The target is a bacterial integron gene cassette protein.

Target sequence: MKFQNQPSVCFGIKESKGEFDGKAFSSTTFYLPADMAGNQSGRAIGVVTTPHKFGDASEFAKWAHLEKSFPVGGVPVLCDFDVVAGRDANGKDQAKLMLVGIRPAPANKG

Starting nanobody, numbered sequentially along the chain rather than by an antibody scheme: QVQLVESGGGLVQAGASLRLSCAASGSISGYTNYVIGWYRQAPGKQRELVAAIWSGNDEANYADSVKGRFTISRDRAKNMVYLQMNSLKPEDTAVYYCNFVNPGSPPSKDSWGQGTQVTVSS

This is the structural model for those sequences.
Amino acid sequence: MKFQNQPSVCFGIKESKGEFDGKAFSSTTFYLPADMAGNQSGRAIGVVTTPHKFGDASEFAKWAHLEKSFPVGGVPVLCDFDVVAGRDANGKDQAKLMLVGIRPAPANKG
Amino acid sequence: QVQLVESGGGLVQAGASLRLSCAASGSISGYTNYVIGWYRQAPGKQRELVAAIWSGNDEANYADSVKGRFTISRDRAKNMVYLQMNSLKPEDTAVYYCNFVNPGSPPSKDSWGQGTQVTVSS
């Protein structure tokens, strides 16, 4: 069940490609805003991110032309998410929200 | 951690309506990007997603089997999510669960409540 074109900001991208313990890996990770969720007894200031994989390592190159924008408040993006029901490795029911698309968004005119 | 409690199930005749409620703990107000979904599980079947609502814009999506009959909605002030089920059919008989997921979080088995039974007789 998909939720398309959800506005967000990408603060970083990391390519990961190589081999570990005889197994090849290839991915691109997008760092999107996360909530500073925790106890209610304090204040919070700033932005934290959480990693989201999308595509293999070749995805990184599609974003390289925007490199200078990432440190300056990040890159505005549109995200596609999919809510997936399934089972974990122990056969127990689980639900997850997966990044299934990401692209640069037009800059806000306001 | 967000906790969710389902209610509003029951035994009804085919063609009737029910409204299910999903009460979220106050800690949900600390989250900005998440999905609340309604799932159902009939005996001997896998749990299936039937409706979901996106926290940012309240965009709702539905499984084809319930489109036009079920409506998901929320009351942000009360931390409630509702499933209005109209034109109920015997095949809608299941235990209904609500669940919270957010981007980048690993799946959590502990986000499932006890559910609420819906039984639709012919």

All structures and outcomes described here are computed predictions, and none has been tested in the laboratory.

The nanobody mutant Val101Ala ranks lower than the starting sequence. Val101, in CDR3, rests against Ala95 and Leu97 in a strand of the target, whereas alanine only grazes them. Removing two methyl groups probably leaves this nonpolar contact underfilled, and valine is kept.

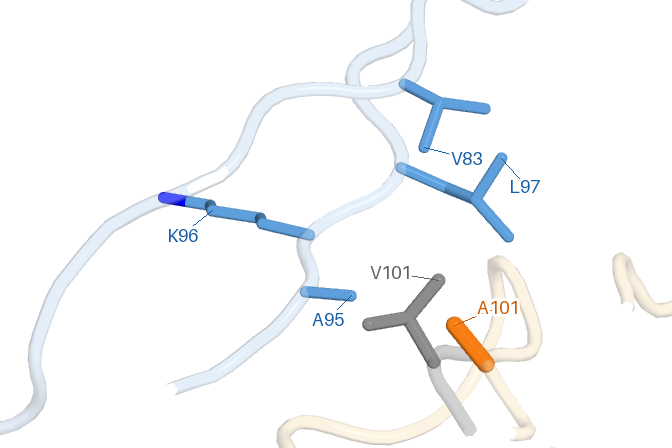
Val101Ala beside target Val83, Ala95, Lys96 and Leu97, with the old side chain in gray, the new one in orange and the target's residues in blue. Dashes in these pictures mark polar contacts in a single prediction; the text counts only contacts that most of the models share.

Thr32Asn/Val101Ile is also a poorer predicted binder. Isoleucine keeps the contacts with target Ala95 and Leu97 and reaches Lys96, but in CDR1, Asn32 loses the hydrogen bonds that threonine makes to target Asp35. The nanobody shifts, drawing its Val35 and Tyr39 away from target Val83 and Ala85. Either mutation could be responsible.

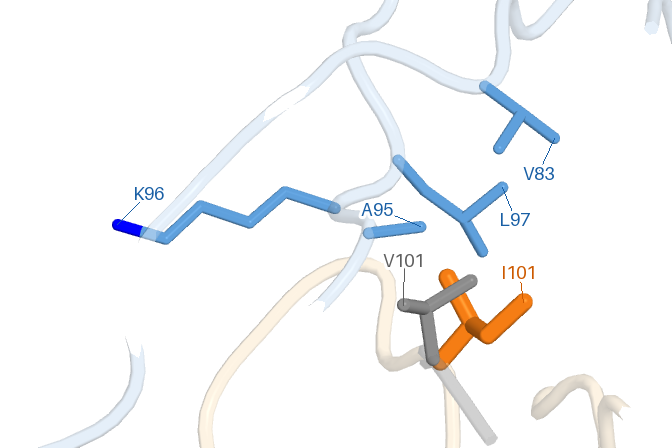
Val101Ile with target Val83, Ala95, Lys96 and Leu97.

Gly30Phe/Asn33Ser/Asn61Pro/Asn99Ser ranks far lower than the parent sequence. Asn61, in CDR2, lies against target Met1 and Phe3 and hydrogen-bonds to the backbone of Lys2. Proline preserves the nonpolar contact but has no donor for that bond. The other new side chains offer the target little, and the nanobody moves, losing its hold on target Val83 and some of its contact with Asp35. The loss cannot be assigned to one mutation.

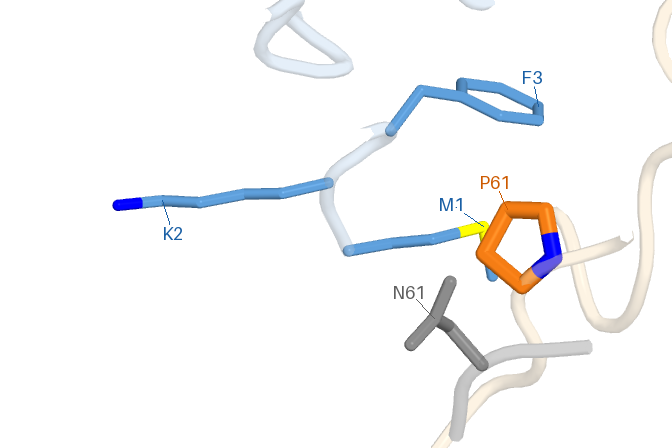
Asn61Pro with target Met1, Lys2 and Phe3.

Gly30Pro/Tyr31Ser/Thr32Ser/Asn61Asp ranks level with the parent sequence, which is retained. Ser31 gives up the tyrosine's contacts with target Asp35 and Ala37, while Ser32 still hydrogen-bonds to Asp35. Asp61 keeps the bond to the target's Lys2 backbone but leaves Phe3. In a shifted pose, framework residues Tyr39 and Leu49 find new contacts around target Gln94 and Ala95, which may offset the losses.

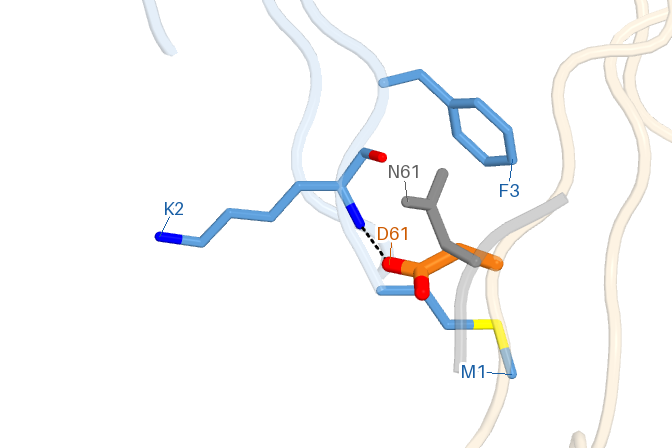
Asn61Asp with target Met1, Lys2 and Phe3.

Pro107Ala leaves the ranking essentially unchanged and is not adopted. The proline ring in CDR3 leans on target Lys96, which alanine only brushes. Nearby, the loop gains backbone hydrogen bonds to target His52, Ala95 and Leu97, so a more flexible CDR3 may make up for the missing contact.

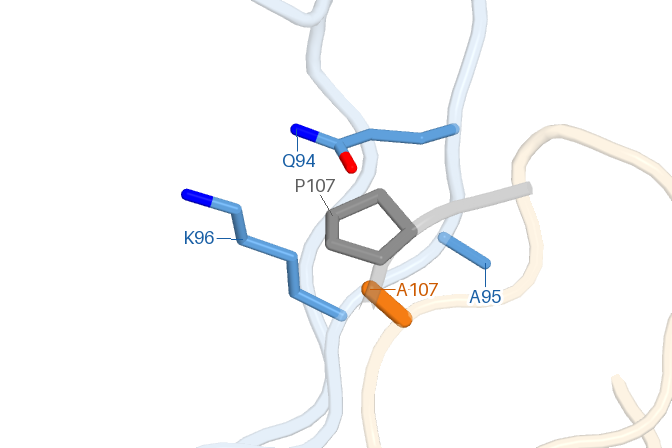
Pro107Ala with target Gln94, Ala95 and Lys96.

Pro103Leu is a better predicted binder and becomes the parent sequence. Proline at this CDR3 position already meets target Phe81 and Leu97, and leucine holds both while extending to His52. A longer, branched hydrocarbon seems well suited to this group of rings and aliphatic carbon, where it can bury more surface without introducing a polar group that needs a partner.

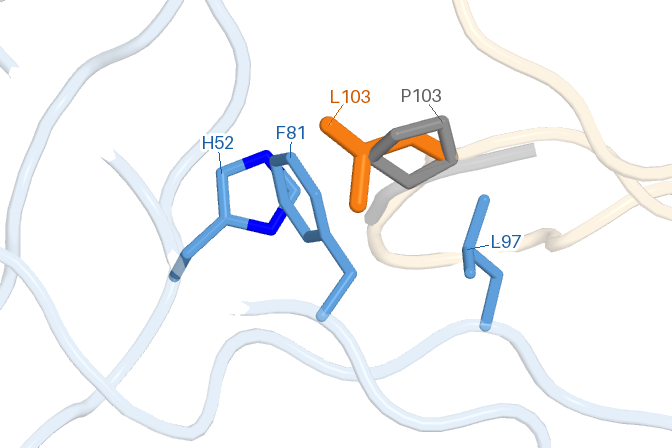
Pro103Leu with target His52, Phe81 and Leu97.

Gly30Asn/Ile53Tyr/Trp54Met/Asn99Trp ranks lower than this new parent sequence. In CDR2, Trp54 covers target Phe3, Gln6, Phe81 and Leu97 and hydrogen-bonds to Gln6; methionine loses both Leu97 and the bond. Tyr53 remains at the margin, Trp99 reaches target Val83 and Ala95, and the backbone of Asn30 bonds to target Asn39. Meanwhile the nanobody's Val35 parts from Val83, and its Glu59 from Phe3 and Gln6. The new contacts apparently fail to repay those displaced.

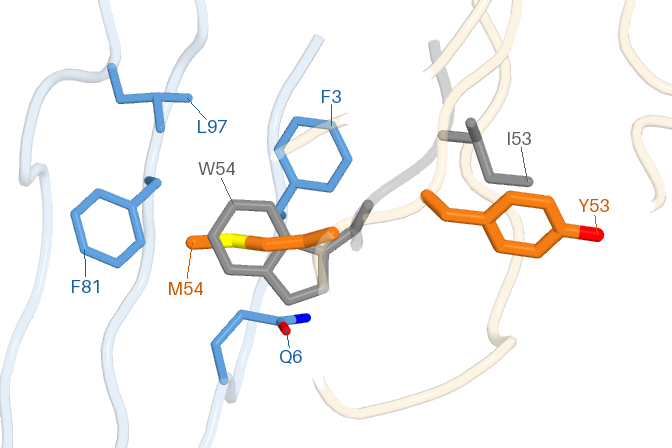
Trp54Met and Ile53Tyr with target Phe3, Gln6, Phe81 and Leu97.

Tyr31Asn/Asn99Met likewise ranks lower. The tyrosine's contact with target Asp35 gives way to a backbone hydrogen bond, and Met99, at the base of CDR3, only skims target Val83 and Ala95. These modest changes do not clearly explain the result, although every mutant so far that replaces Asn99 has fallen below its parent sequence.

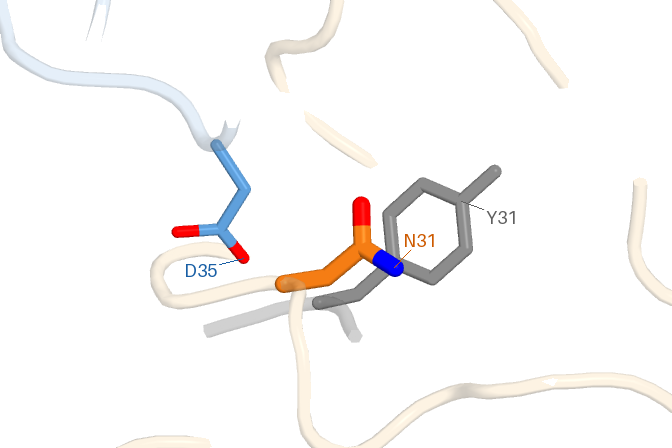
Tyr31Asn with target Asp35.

Glu59Asp/Asp110Asn makes no appreciable difference to the ranking, and the parent sequence stands. Although shorter, Asp59 still touches target Phe3 and hydrogen-bonds to Gln6. In CDR3, Asn110 keeps the contact with target Gln94 and the bond to the Ala95 backbone, and fits more closely against Ala95. The charge at position 110 thus appears dispensable.

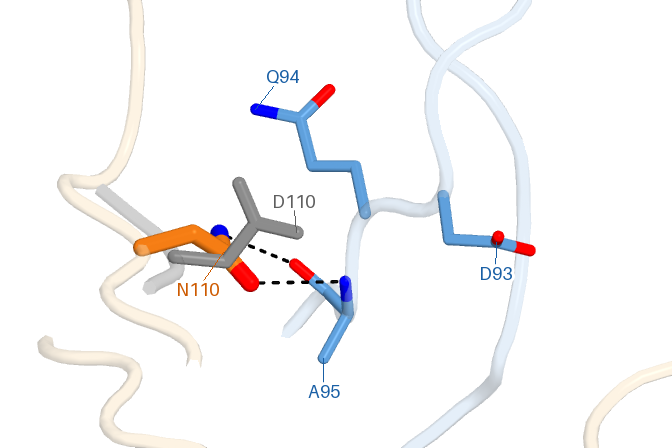
Asp110Asn with target Asp93, Gln94 and Ala95.

Trp54Met on its own ranks about the same as the parent sequence and is not taken up. Methionine again lies against target Phe3, Gln6 and Phe81, without the indole's hydrogen bond to Gln6 or its reach to Leu97. A flexible nonpolar chain seems sufficient between these aromatic residues. The earlier decline involving Met54 therefore probably arose from the accompanying mutations or from their combination.

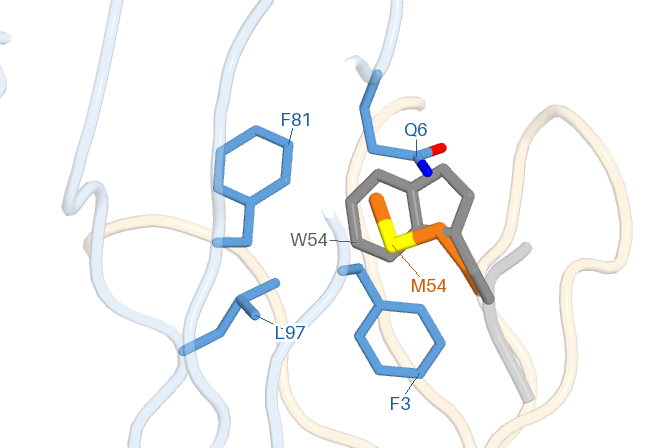
Trp54Met with target Phe3, Gln6, Phe81 and Leu97.

Tyr31Leu/Thr32Ser/Ser105Asp/Lys109Tyr is a much poorer predicted binder. Leu31 makes a backbone hydrogen bond to target Asp35, but Ser32 loses the threonine's bonds to it. Neither Asp105 nor Tyr109 settles on the target, and the neighboring Asp110 lets go of target Gln94 and the Ala95 backbone. Ser32 was tolerated in an earlier mutant, so the simultaneous loosening of CDR1 and CDR3 is a likelier explanation than that mutation alone.

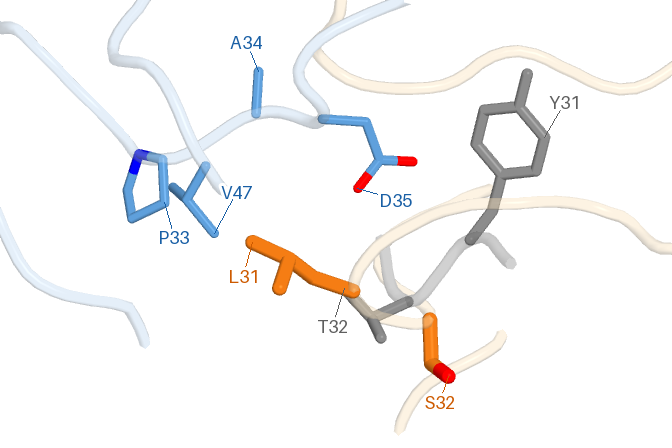
Tyr31Leu and Thr32Ser with target Pro33, Ala34, Asp35 and Val47, the old binder being laid onto the new pose.

With Ile28Leu/Thr32Val/Asn102Thr/Ser108Gly the ranking holds steady, and the parent sequence is kept. Valine resembles threonine in shape but lacks its hydroxyl, so only the backbone bond to target Asp35 survives. Leu28 stays clear of the target and Thr102 hardly meets it, while Gly108 adds a backbone bond to target Gln94 and Leu103 gains contact with target Leu32. In this setting, the hydroxyl at position 32 is not required.

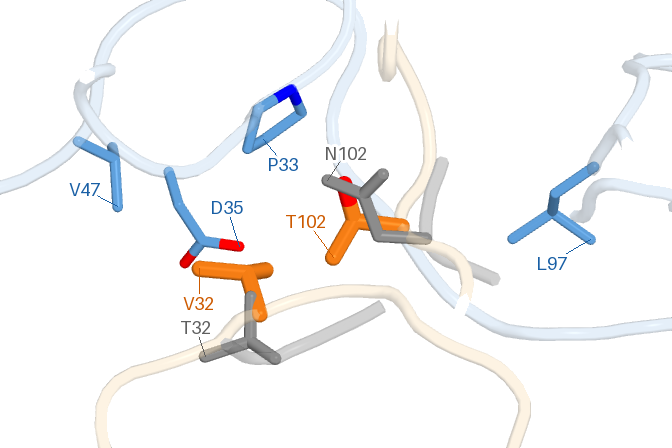
Thr32Val and Asn102Thr with target Pro33, Asp35, Val47 and Leu97.

Tyr34Gln/Asn61Asp ranks lower. Gln34, in CDR1, gains a hydrogen bond to target Asp35, and Asp61 again keeps the Lys2 backbone bond while leaving Phe3. The nanobody repositions, forming backbone bonds between CDR3 and target Leu97 but separating its Val35 from target Val83 and its Arg47 from target Asp93. Because Asp61 also appeared in a neutral mutant, suspicion falls on the loss of Tyr34, which may support the loops, though this is not isolated.

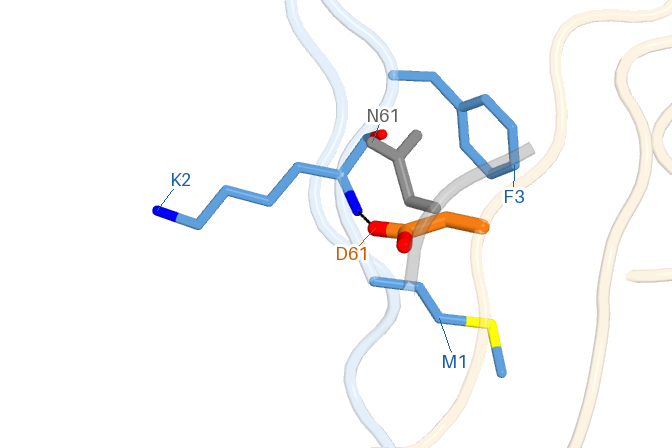
Asn61Asp with target Met1, Lys2 and Phe3.

Gly30Arg/Ile53Pro ranks far lower. The model cannot place this nanobody reliably, so its contacts cannot be interpreted. Both original residues make only glancing contact, Gly30 with target Asp35 and Ile53 with target Phe3, which suggests a structural cause. Proline removes a backbone donor and could distort the start of CDR2, while arginine could restrict a conformation that glycine allows in CDR1.

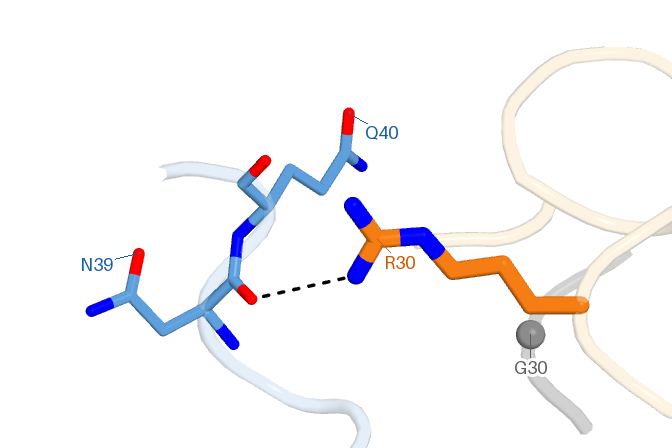
Gly30Arg with target Asn39 and Gln40.

Asn33Thr/Ala52Gly/Trp54Met/Asp110Asn ranks higher, and all four mutations pass into the parent sequence. Thr33 settles against target Phe81, where asparagine had only fleeting contacts with Pro33, Asp35 and Leu97. Gly52 largely withdraws from target Phe3, Met54 covers Phe3, Gln6 and Phe81, and Asn110 retains the bond to the Ala95 backbone. Thr32 loses a hydrogen bond to target Asp35. Met54 was neutral alone and Asn110 neutral in a pair, so the new contact from Thr33 is a plausible contributor, but the gain belongs to the combination.

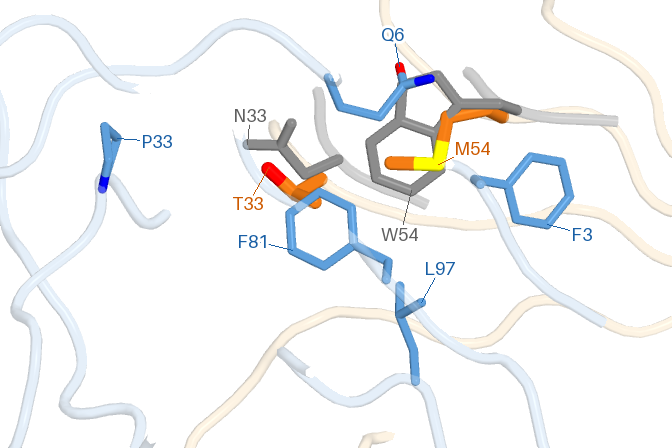
Trp54Met and Asn33Thr with target Phe3, Gln6, Pro33, Phe81 and Leu97.

Thr32Val/Ser105Gly ranks alongside the updated parent sequence and is set aside. Thr32 is now only loosely associated with target Asp35, and valine instead rests on Ala34. Gly105 comes just within reach of target Thr50, and the nanobody's Asn102 picks up a hydrogen bond to Asp35. This target loop appears to accept several arrangements about equally.

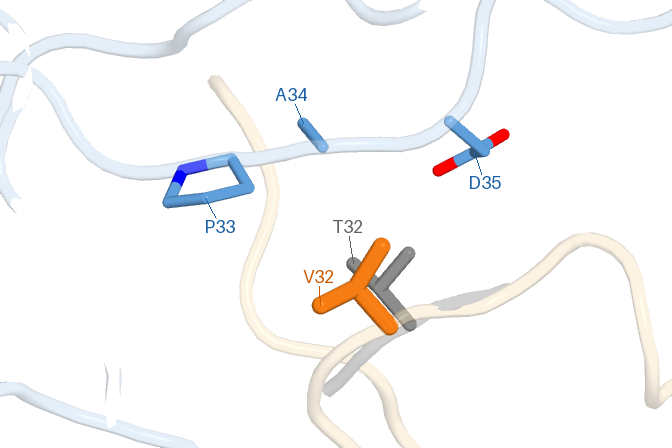
Thr32Val with target Pro33, Ala34 and Asp35.

Tyr31Glu/Glu59Asp is neither a better nor a poorer predicted binder, so the parent sequence continues. Glu31 brings a negative charge close to target Asp35, and Asp59 keeps its bond to Gln6 but no longer reaches Phe3. Water may screen the repulsion, and new contacts from Tyr39 to target Ala95 and from Pro107 to target Lys96 may compensate.

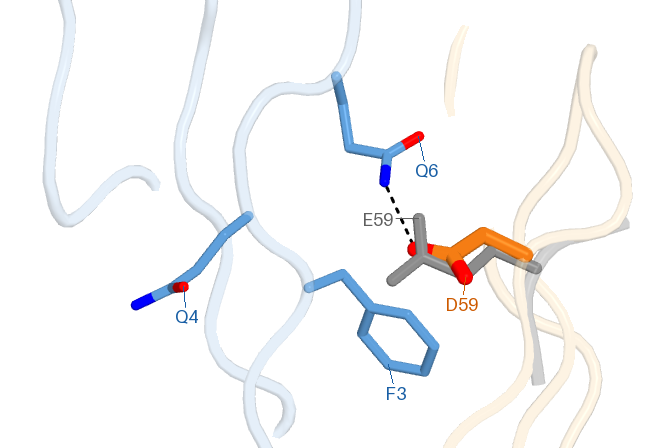
Glu59Asp with target Phe3, Gln4 and Gln6.

Asn57Asp/Pro107Ser ranks higher and is carried forward. In CDR2, Asp57 hydrogen-bonds to target Gln6 as asparagine did, and a carboxylate is a good acceptor for the glutamine amide. Neither proline nor serine at position 107 has a lasting contact here. The new bonds form nearby, from Glu59 to the backbone of target Gln4 and from Ser105 to that of target Pro51. Both loops may be better seated, although the two mutations cannot be credited separately.

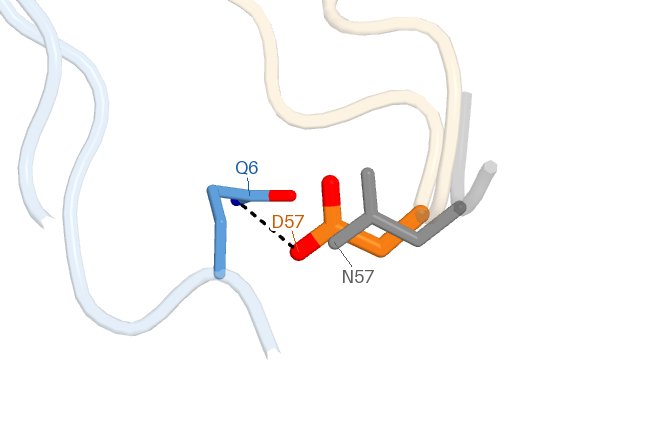
Asn57Asp with target Gln6.

Leu103Asp/Ser108Ile is a poorer predicted binder than that parent sequence. Aspartate retains target His52 but abandons Phe81 and Leu97, whose nonpolar surfaces offer nothing to a charge. Isoleucine loses the hydrogen bond from Ser108 to the target's Leu97 backbone. The nanobody's Val35 also leaves Leu97, and Ser105 detaches from target Pro51. Both mutations remove a chemically matched contact, and either may contribute.

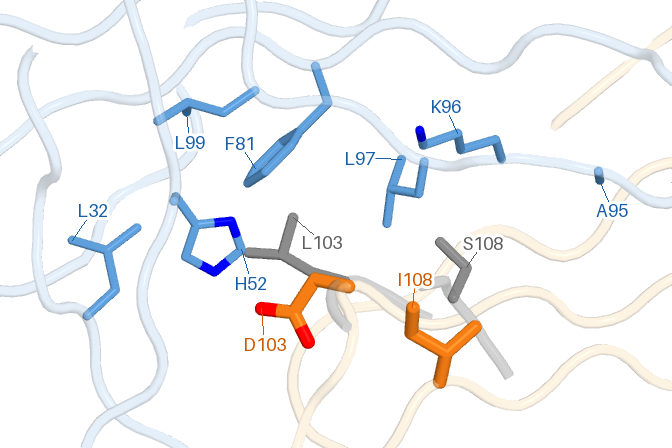
Leu103Asp and Ser108Ile with target Leu32, His52, Phe81, Ala95, Lys96, Leu97 and Leu99.

The best design overall carries Asn33Thr/Ala52Gly/Trp54Met/Asn57Asp/Pro103Leu/Pro107Ser/Asp110Asn. It ranks far higher than the starting nanobody, and its interface is predicted with confidence.

Final sequence: QVQLVESGGGLVQAGASLRLSCAASGSISGYTTYVIGWYRQAPGKQRELVAGIMSGDDEANYADSVKGRFTISRDRAKNMVYLQMNSLKPEDTAVYYCNFVNLGSPSSKNSWGQGTQVTVSS

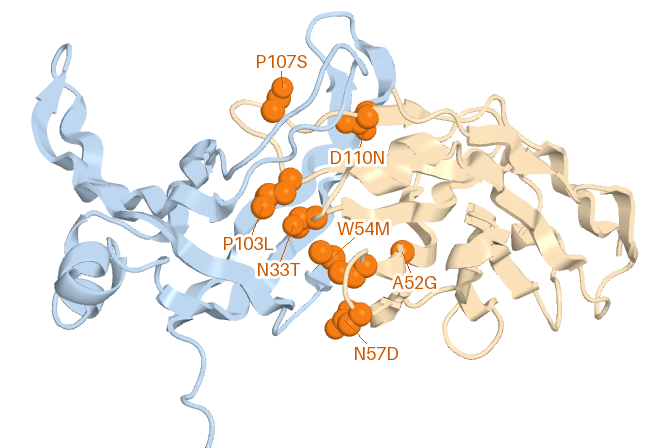
The final complex, with the target in pale blue, the binder in pale orange and the side chains that differ from the start as orange spheres.

The predictions favor a binder that covers the nonpolar face formed by target Met1, Phe3, Phe81, Val83, Ala95 and Leu97. The clearest evidence comes from single mutations in CDR3: valine is preferred to alanine at position 101, and leucine to proline at 103, where it also reaches target His52. The nanobody's Thr33, Val35, Leu49 and Met54 complete this cover, with methionine and tryptophan serving about equally at 54.

Around that face, the favored design supplies short polar side chains and acids that bond to the target, often to its backbone. Asp57 and Glu59 engage target Gln6, while Asn61, Ser105, Ser108 and Asn110 meet the backbone at Lys2, Pro51, Leu97 and Ala95, respectively. In the framework, Arg47 forms a salt bridge with target Asp93 and Trp112 bonds to that residue's backbone, though neither was mutated. Positions 31 and 32, beside target Asp35, accept a range of side chains.

The predictions argue against shrinking position 101 or placing a charge at 103. With less certainty, since these mutations never came alone, they also discourage proline at 53 or 61, bulky residues at 30, and replacement of Tyr34 or Asn99. Extra hydrogen bonds at the rim bring no predicted gain in the mutants that also pull the nanobody's Val35 off the nonpolar face.